Biochemist: Our target is a bacterial protein containing a DUF3303 domain, and the binder is an 88-residue minibinder with three helices.

Target sequence: MLFVVIGKAKAGSSGKERIARRVSWEYPAGMRKVAEYWPLSTEAAVIAVAEADNAASIMRAIVDWDDVFDLTVMPAMMAEQGLELAKQMQAGSST

Starting binder: SESKKKKQLKELLKLMVEYYKAKKSGDDEKVKEVYEKMYDIAADMAKEMYEFLKKEGDLTKRLIKAVEKLFYQVLNGAINFDDNNFLN

The two are predicted to dock like this:
Amino acid sequence: MLFVVIGKAKAGSSGKERIARRVSWEYPAGMRKVAEYWPLSTEAAVIAVAEADNAASIMRAIVDWDDVFDLTVMPAMMAEQGLELAKQMQAGSST
Amino acid sequence: SESKKKKQLKELLKLMVEYYKAKKSGDDEKVKEVYEKMYDIAADMAKEMYEFLKKEGDLTKRLIKAVEKLFYQVLNGAINFDDNNFLN
Repeated sequence: MLFVVIGKAKAGSSGKERIARRVSWEYPAGMRKVAEYWPLSTEAAVIAVAEADNAASIMRAIVDWDDVFDLTVMPAMMAEQGLELAKQMQAGSST
Repeated sequence: SESKKKKQLKELLKLMVEYYKAKKSGDDEKVKEVYEKMYDIAADMAKEMYEFLKKEGDLTKRLIKAVEKLFYQVLNGAINFDDNNFLN
């Protein structure tokens, strides 16, 4: 299952420490990075997309970063999946 | 091999189609039936996350709230797909 994660730096957390942890941190077993962005903005420090095999891998990632980020984790689908879903919703409702 | 989460997503997408069609036809009993199935998928994900926190000794109020937020994100995202994504 695909997830979108937005991380906003907690007030008082150190950017230097967050970067140092990221250098050594690896995505948990059962999770794979699809994309990870560090926005040039104060709105968020990280936006990531990951695929997870189980909810435990998602919780591992949250536990690893929850002390220095306010994390928003959202299930997601690819746009192609959403477009196919919309076709299926509309195809059976023709009368 | 196909992951548990891929199978759950496939079932959830199927239920989302059924939910939309039931809503559009005004079949309130079917809407409720399909909602409960989607609820069960979201609840299973939340249970798995809760059991992970329990096993790790990390049952803090903040992390339990993160589990609850994910549950509602899954469920509300599924039932509101049409309003969120251009079908009305």

What is the site like?

Structural biologist: It spans target helices, strands and loops, with nonpolar residues such as Met1, Met59, Leu85 and Met89 alongside charged Asp53, Arg60 and Asp66. All structures and binding effects here are computed estimates, untested by experiment. Each candidate is compared with the parent sequence, meaning the best design so far.

Biochemist: Binder Glu48, in helix 2, rests against target Ala55 and hydrogen-bonds to its backbone. If E48W were the only difference, would predicted binding remain the same?

Structural biologist: No, it is predicted to decrease. The model cannot place this candidate reliably, so its contacts are unknown. Tryptophan probably sacrifices the carboxylate's hydrogen bond while adding awkward bulk.

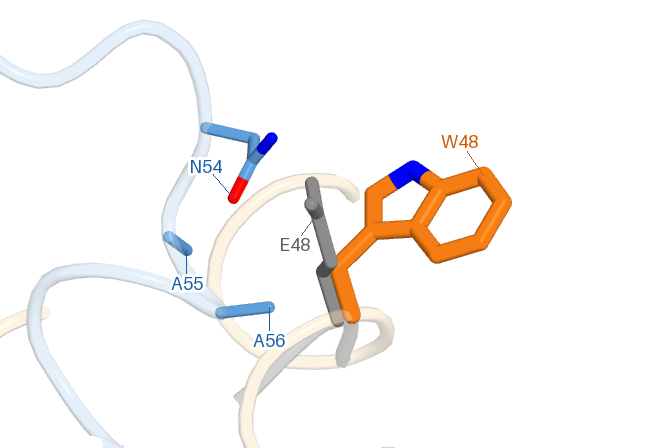
E48W is shown with the old side chain gray, the new one orange, and target Asn54, Ala55 and Ala56 blue. Only one of the repeated predictions is pictured each time, with dashes for its possible hydrogen bonds; the text counts only contacts that most of the models share.

Biochemist: Binder Asp82, in helix 3, has no consistent target contact. Can you tell me whether D82V improves or worsens modeled binding?

Structural biologist: It improves it in the model, so D82V is carried forward. Valine only grazes target Met89. Elsewhere, binder Leu13 gains contact with target Gln81 and binder Phe86 with target Ala86, while some packing on target Leu85 and Met89 disappears. Removing a charge beside this nonpolar patch may help indirectly.

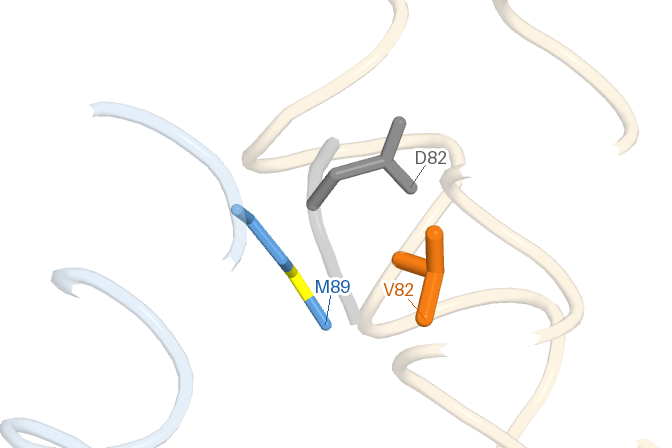
D82V is shown beside target Met89.

Biochemist: Binder Met45, in helix 2, lies against target Met1. What does M45F do to predicted affinity?

Structural biologist: Nothing meaningful; predicted affinity holds steady, and the parent sequence stays. Phenylalanine touches target Met1 and also Phe3. There seems to be room for a ring, but no reward for it.

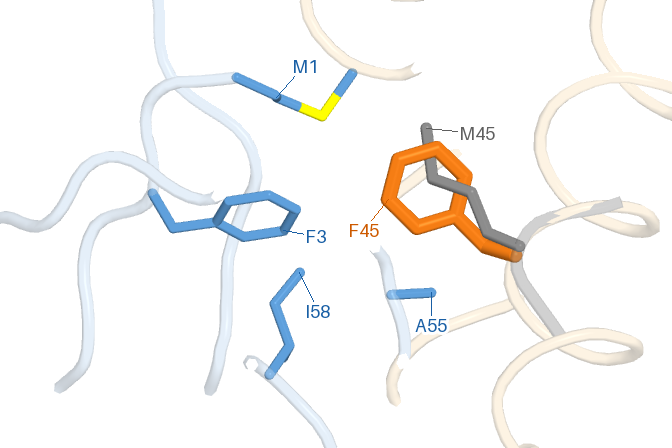
M45F is shown with target Met1, Phe3, Ala55 and Ile58.

Biochemist: Binder Phe52, also in helix 2, covers target Ala56, Met59 and Arg60. Rank F52I against the parent sequence: which is expected to bind more strongly?

Structural biologist: The parent sequence is predicted to be stronger. Isoleucine touches target Ala55 and Ala56 but misses Met59 and Arg60, and binder Glu48 loses its hydrogen bond to target Ala55. The shorter, branched side chain probably cannot span the same surface.

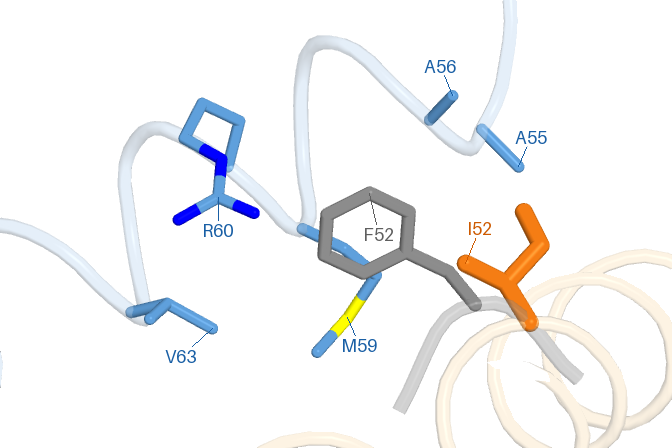
F52I is shown with target Ala55, Ala56, Met59, Arg60 and Val63.

Biochemist: Binder Ser1, at the amino terminus, just brushes target Asp53. With S1P alone, would predicted binding remain the same?

Structural biologist: Yes, it is expected to stay about the same, so serine remains. Proline makes no lasting target contact, suggesting that this end contributes little.

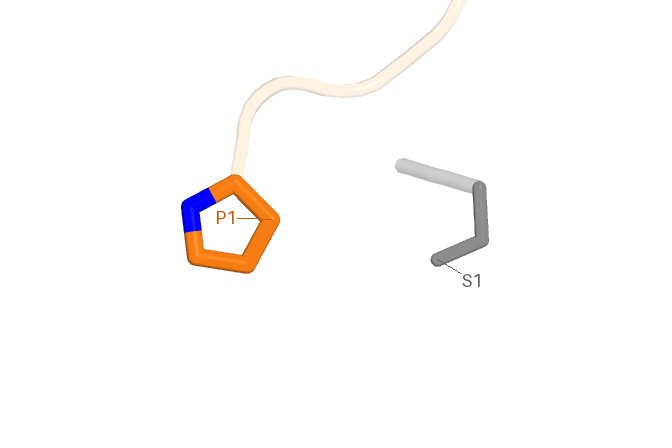
S1P is shown with the old binder overlaid on the new pose and no target residue close enough to draw.

Biochemist: Binder Met49, in helix 2, nestles against target Ala55 and Met59. Does M49V improve or worsen modeled binding?

Structural biologist: It worsens it greatly in the prediction. No dependable arrangement of the complex emerges, so contacts cannot explain the result. Valine's shorter reach and lower helix propensity are both plausible causes.

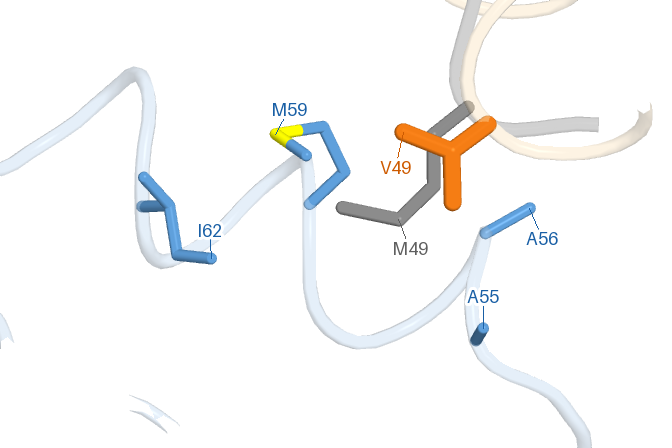
M49V is shown with target Ala55, Ala56, Met59 and Ile62.

Biochemist: Return to binder Phe52, over target Ala56, Met59 and Arg60. What does F52H do to predicted affinity?

Structural biologist: It lowers the computed affinity. Histidine keeps target Ala56 and Met59 but loses Arg60, whose salt bridge with binder Glu56 also disappears. Taken with isoleucine, this suggests that the position needs both breadth and nonpolar character.

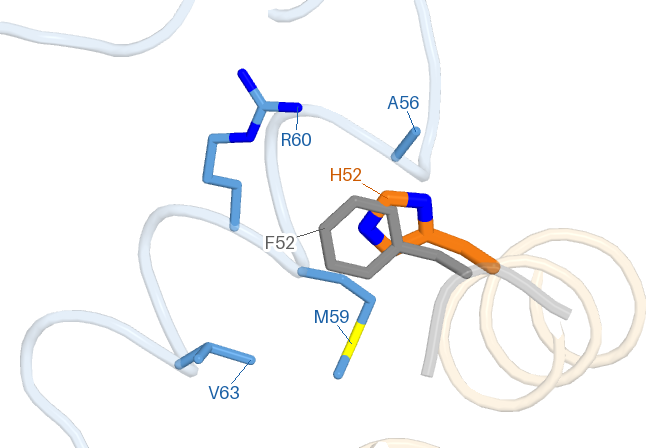
F52H is shown with target Ala56, Met59, Arg60 and Val63.

Biochemist: Binder Phe86, late in helix 3, touches target Ala86 and Met89. Which should bind more strongly, F86V or the parent sequence?

Structural biologist: The parent sequence, according to the model. Valine retains target Met89 but not Ala86, probably because it is too short. New packing of binder Val17 and Phe81 on target Leu85 does not compensate.

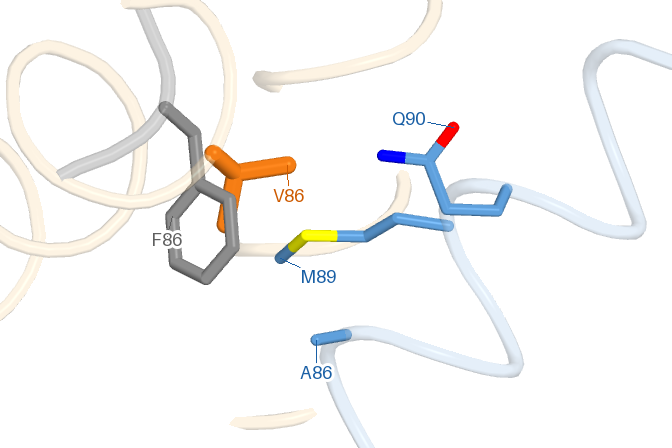
F86V is shown with target Ala86, Met89 and Gln90.

Biochemist: Binder Glu2, in the opening loop, sits against the similarly charged target Asp53. If E2N were the only change, would predicted binding remain the same?

Structural biologist: Yes, it is predicted to be about equal, and the replacement is not kept. Asparagine removes the charge pairing but has no stable target contact. Reduced repulsion and lost packing may cancel, or both may be minor.

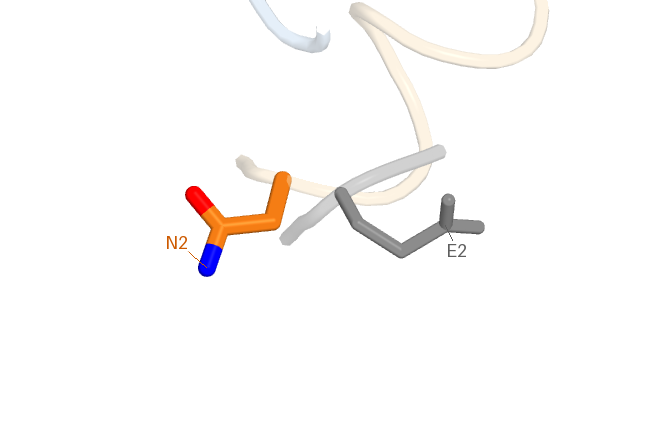
E2N is shown with the old binder overlaid on the new pose and no target residue near enough to draw.

Biochemist: Binder Lys5, in helix 1, contacts target Met1, Asp53, Asn54 and Ala55. Can you tell me whether K5A improves or worsens modeled binding?

Structural biologist: It improves predicted binding greatly, and K5A joins D82V in the parent sequence. Alanine still touches target Met1, Asp53 and Asn54, and its backbone now hydrogen-bonds to that of Asp53. Binder Ser3, Met45 and Glu48 gain packing on target Asp53, Ala55 and Ala56, respectively. A small side chain probably lets the binder settle more comfortably against this target loop.

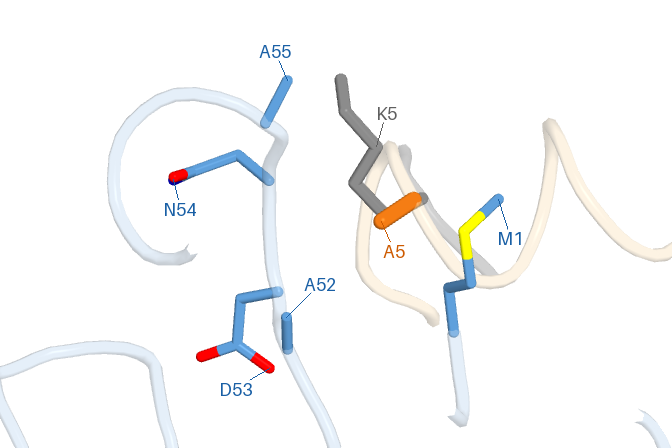
K5A is shown with target Met1, Ala52, Asp53, Asn54 and Ala55.

Biochemist: Binder Leu63, in helix 3, meets target Met59, Val63 and Asp66. What does L63Y do to predicted affinity?

Structural biologist: It lowers it in the model. Tyrosine keeps those partners, but binder Glu48 loses its hydrogen bond and packing with target Ala56, and binder Met49 loses target Ile58. The larger ring may nudge helix 2 out of position.

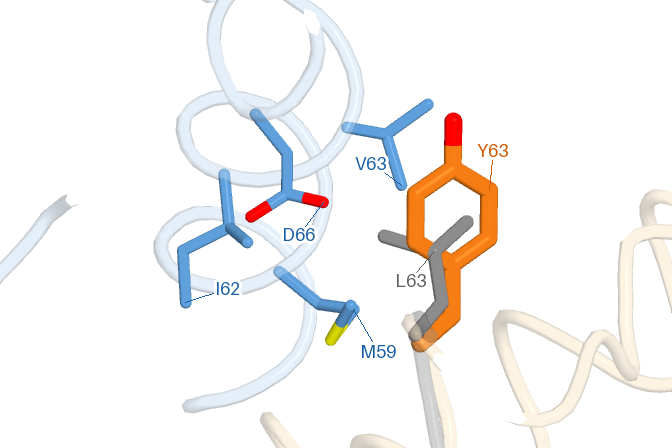
L63Y is shown with target Met59, Ile62, Val63 and Asp66.

Biochemist: Binder Met16, in helix 1, leans on target Leu85. How does M16Y rank against the parent sequence?

Structural biologist: The parent sequence is predicted to bind more strongly. Tyrosine still meets target Leu85, while contacts shift elsewhere: binder Phe81 gains target Leu85, for example, and binder Val17 loses target Met89. These mixed changes give no clear explanation, though flexible methionine may fit more easily.

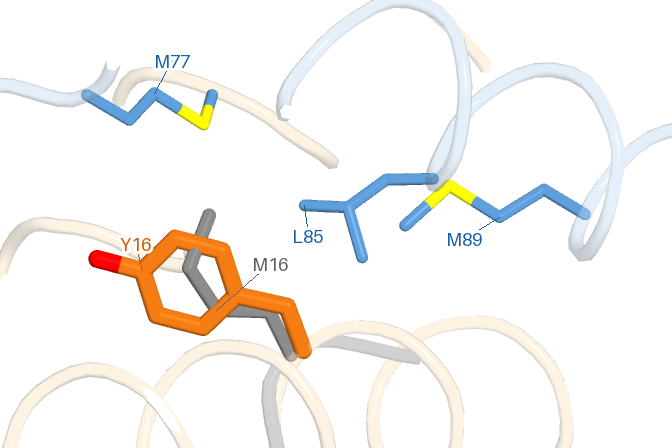
M16Y is shown with target Met77, Leu85 and Met89.

Biochemist: Binder Ala5 touches target Met1, Asp53 and Asn54, with that backbone hydrogen bond. With A5Q alone, would predicted binding remain the same?

Structural biologist: No, it is expected to fall sharply. Glutamine preserves those contacts, hydrogen bond included, but binder Met45 loses packing on target Ala55 and binder Glu48 on target Ala56. Alanine's advantage therefore seems to depend on small size, beyond that bond alone.

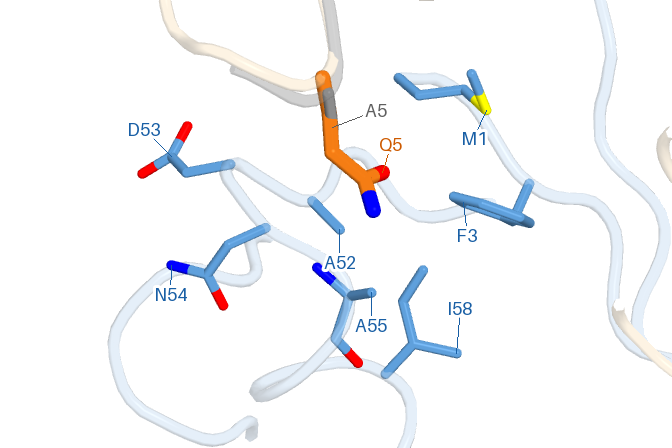
A5Q is shown with target Met1, Phe3, Ala52, Asp53, Asn54, Ala55 and Ile58.

Biochemist: Binder Met45 now spans target Met1 and Ala55. Does M45V improve or worsen modeled binding?

Structural biologist: It worsens modeled binding severely. Valine loses target Met1 and only skims Ala55, while binder Glu48 and Met49 also lose contacts. Since phenylalanine is tolerated in an earlier parent sequence, the requirement is probably a nonpolar side chain with enough reach.

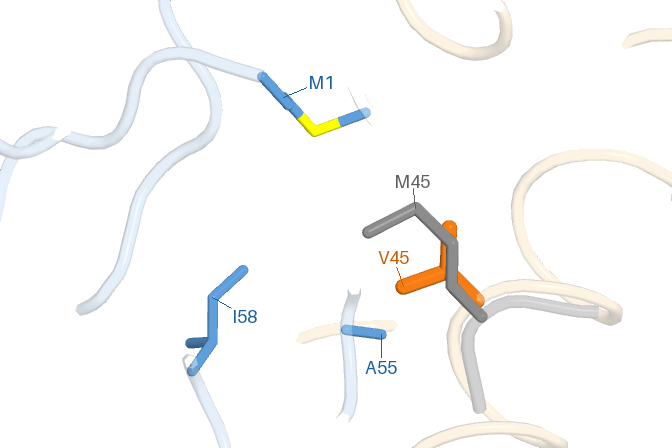
M45V is shown with target Met1, Ala55 and Ile58.

Biochemist: Binder Leu53, in helix 2, presses on target Met59. What does L53V do to predicted affinity?

Structural biologist: It lowers predicted affinity a great deal. Valine still touches target Met59, but binder Glu48 loses its hydrogen bond to target Ala56, and binder Met49 loses target Ile58. The local contact does not explain so large a drop; branching next to the backbone may unsettle the helix.

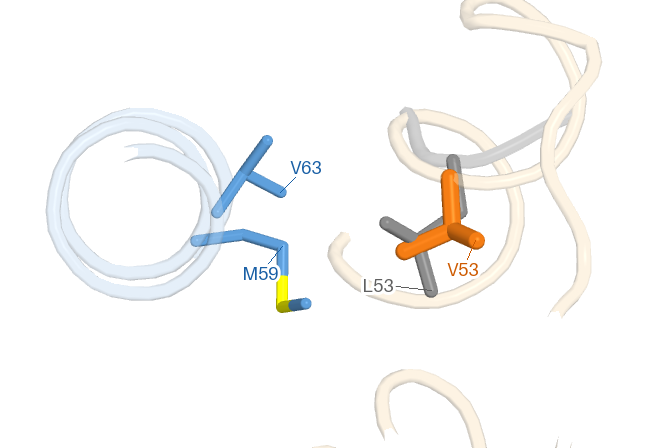
L53V is shown with target Met59 and Val63.

Biochemist: Back to binder Phe86, against target Ala86 and Met89. Which is expected to bind more strongly, F86L or the parent sequence?

Structural biologist: The prediction favors the parent sequence. Leucine, like valine, keeps target Met89 and loses Ala86. Being nonpolar seems insufficient without the ring's reach.

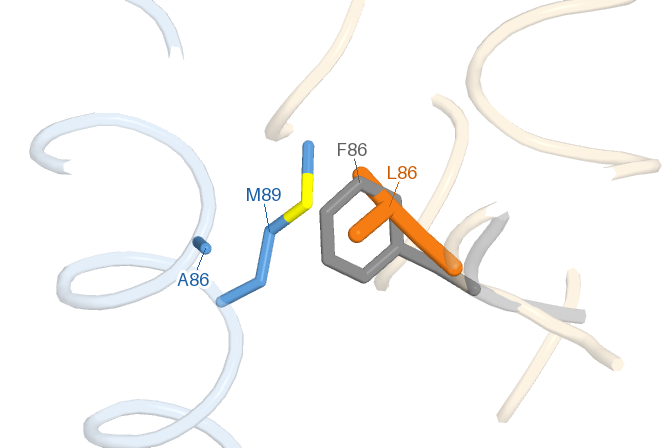
F86L is shown with target Ala86 and Met89.

Biochemist: Binder Arg62, in helix 3, forms a salt bridge with target Asp66 and hydrogen-bonds to its backbone. It also touches target Asp67 and lies near positive Lys10. If R62K were the only difference, would predicted binding remain the same?

Structural biologist: No, it is predicted to drop steeply. Lysine remains near target Lys10 but loses the interactions with Asp66 and Asp67. Hydrogen bonds from binder Glu48 and Lys69 also vanish. Arginine's longer side chain and forked guanidinium group probably supply a geometry that charge alone cannot.

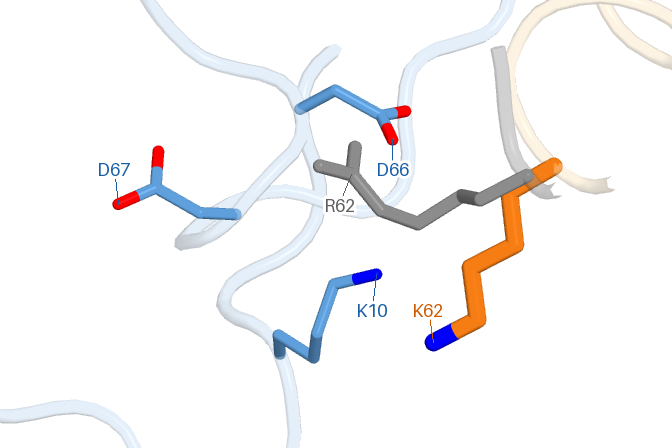
R62K is shown with target Lys10, Asp66 and Asp67.

Biochemist: Consider binder Ala5 again, against target Met1, Asp53 and Asn54. Does A5R improve or worsen modeled binding?

Structural biologist: It worsens it greatly in the model. Arginine touches the same residues but loses the backbone hydrogen bond to target Asp53 and forms no salt bridge with it. Like lysine and glutamine, it is probably too long to fit comfortably.

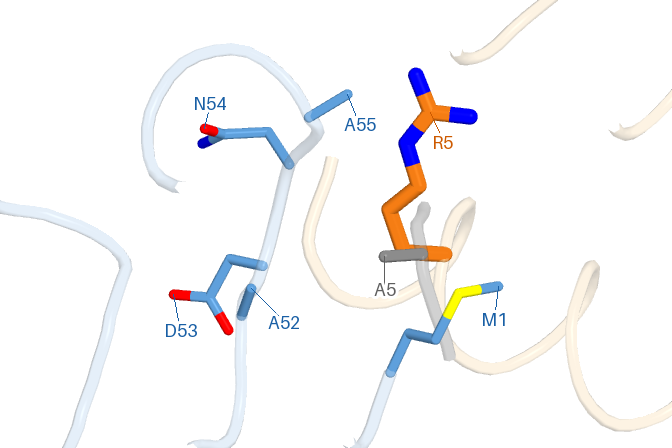
A5R is shown with target Met1, Ala52, Asp53, Asn54 and Ala55.

Biochemist: Binder Leu70, in helix 3, contacts Val73 on a target strand. Rank L70F against the parent sequence: which should bind more strongly?

Structural biologist: The candidate appears stronger in the prediction, so L70F is kept. Phenylalanine retains target Val73 and adds Pro75, with no contact changes elsewhere. Its ring probably covers more of this nonpolar strand surface.

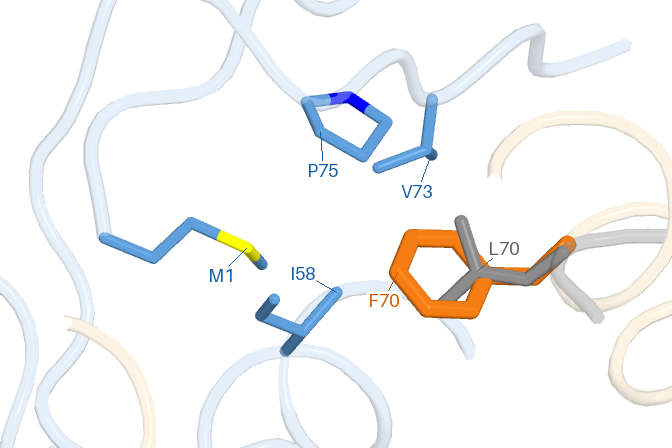
L70F is shown with target Met1, Ile58, Val73 and Pro75.

Biochemist: Which design comes out best overall?

Structural biologist: K5A/L70F/D82V, which is predicted to bind far better than the start and has a confidently modeled interface.

Final binder: SESKAKKQLKELLKLMVEYYKAKKSGDDEKVKEVYEKMYDIAADMAKEMYEFLKKEGDLTKRLIKAVEKFFYQVLNGAINFVDNNFLN

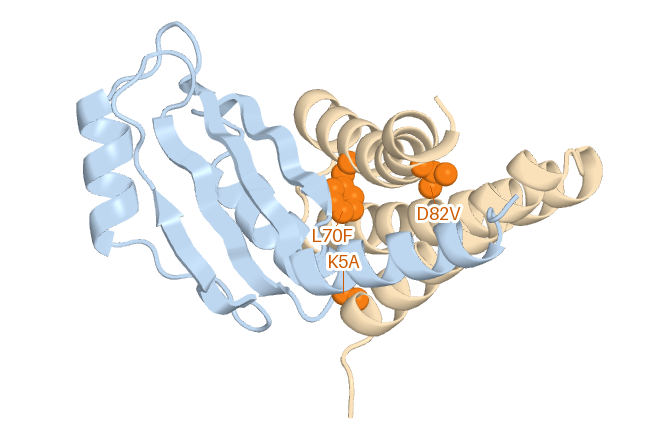
The final complex is shown with the target pale blue, the binder pale orange and the K5A/L70F/D82V side chains as orange spheres.

Biochemist: So what does this target want from a binder?

Structural biologist: The predictions favor nonpolar side chains sized to each patch. On binder helix 2, Met45, Met49, Phe52 and Leu53 cover the surface around target Met1, Ala55 and Met59, with phenylalanine also tolerated at 45. Phenylalanine suits binder position 70, over target Val73 and Pro75, and binder position 86, over target Ala86 and Met89. Binder position 5 does best with a small alanine beside target Asp53, and binder position 82 prefers valine to aspartate. The favored polar anchors are binder Glu48, against the backbone of target Ala55 and Ala56, and binder Arg62, against target Asp66.

Within the binder, the predictions argue against long side chains at 5, valine at 45, 49 or 53, smaller replacements at 52 or 86, tyrosine at 16 or 63, tryptophan at 48 and lysine at 62. The replacements at binder positions 1 and 2 make little predicted difference.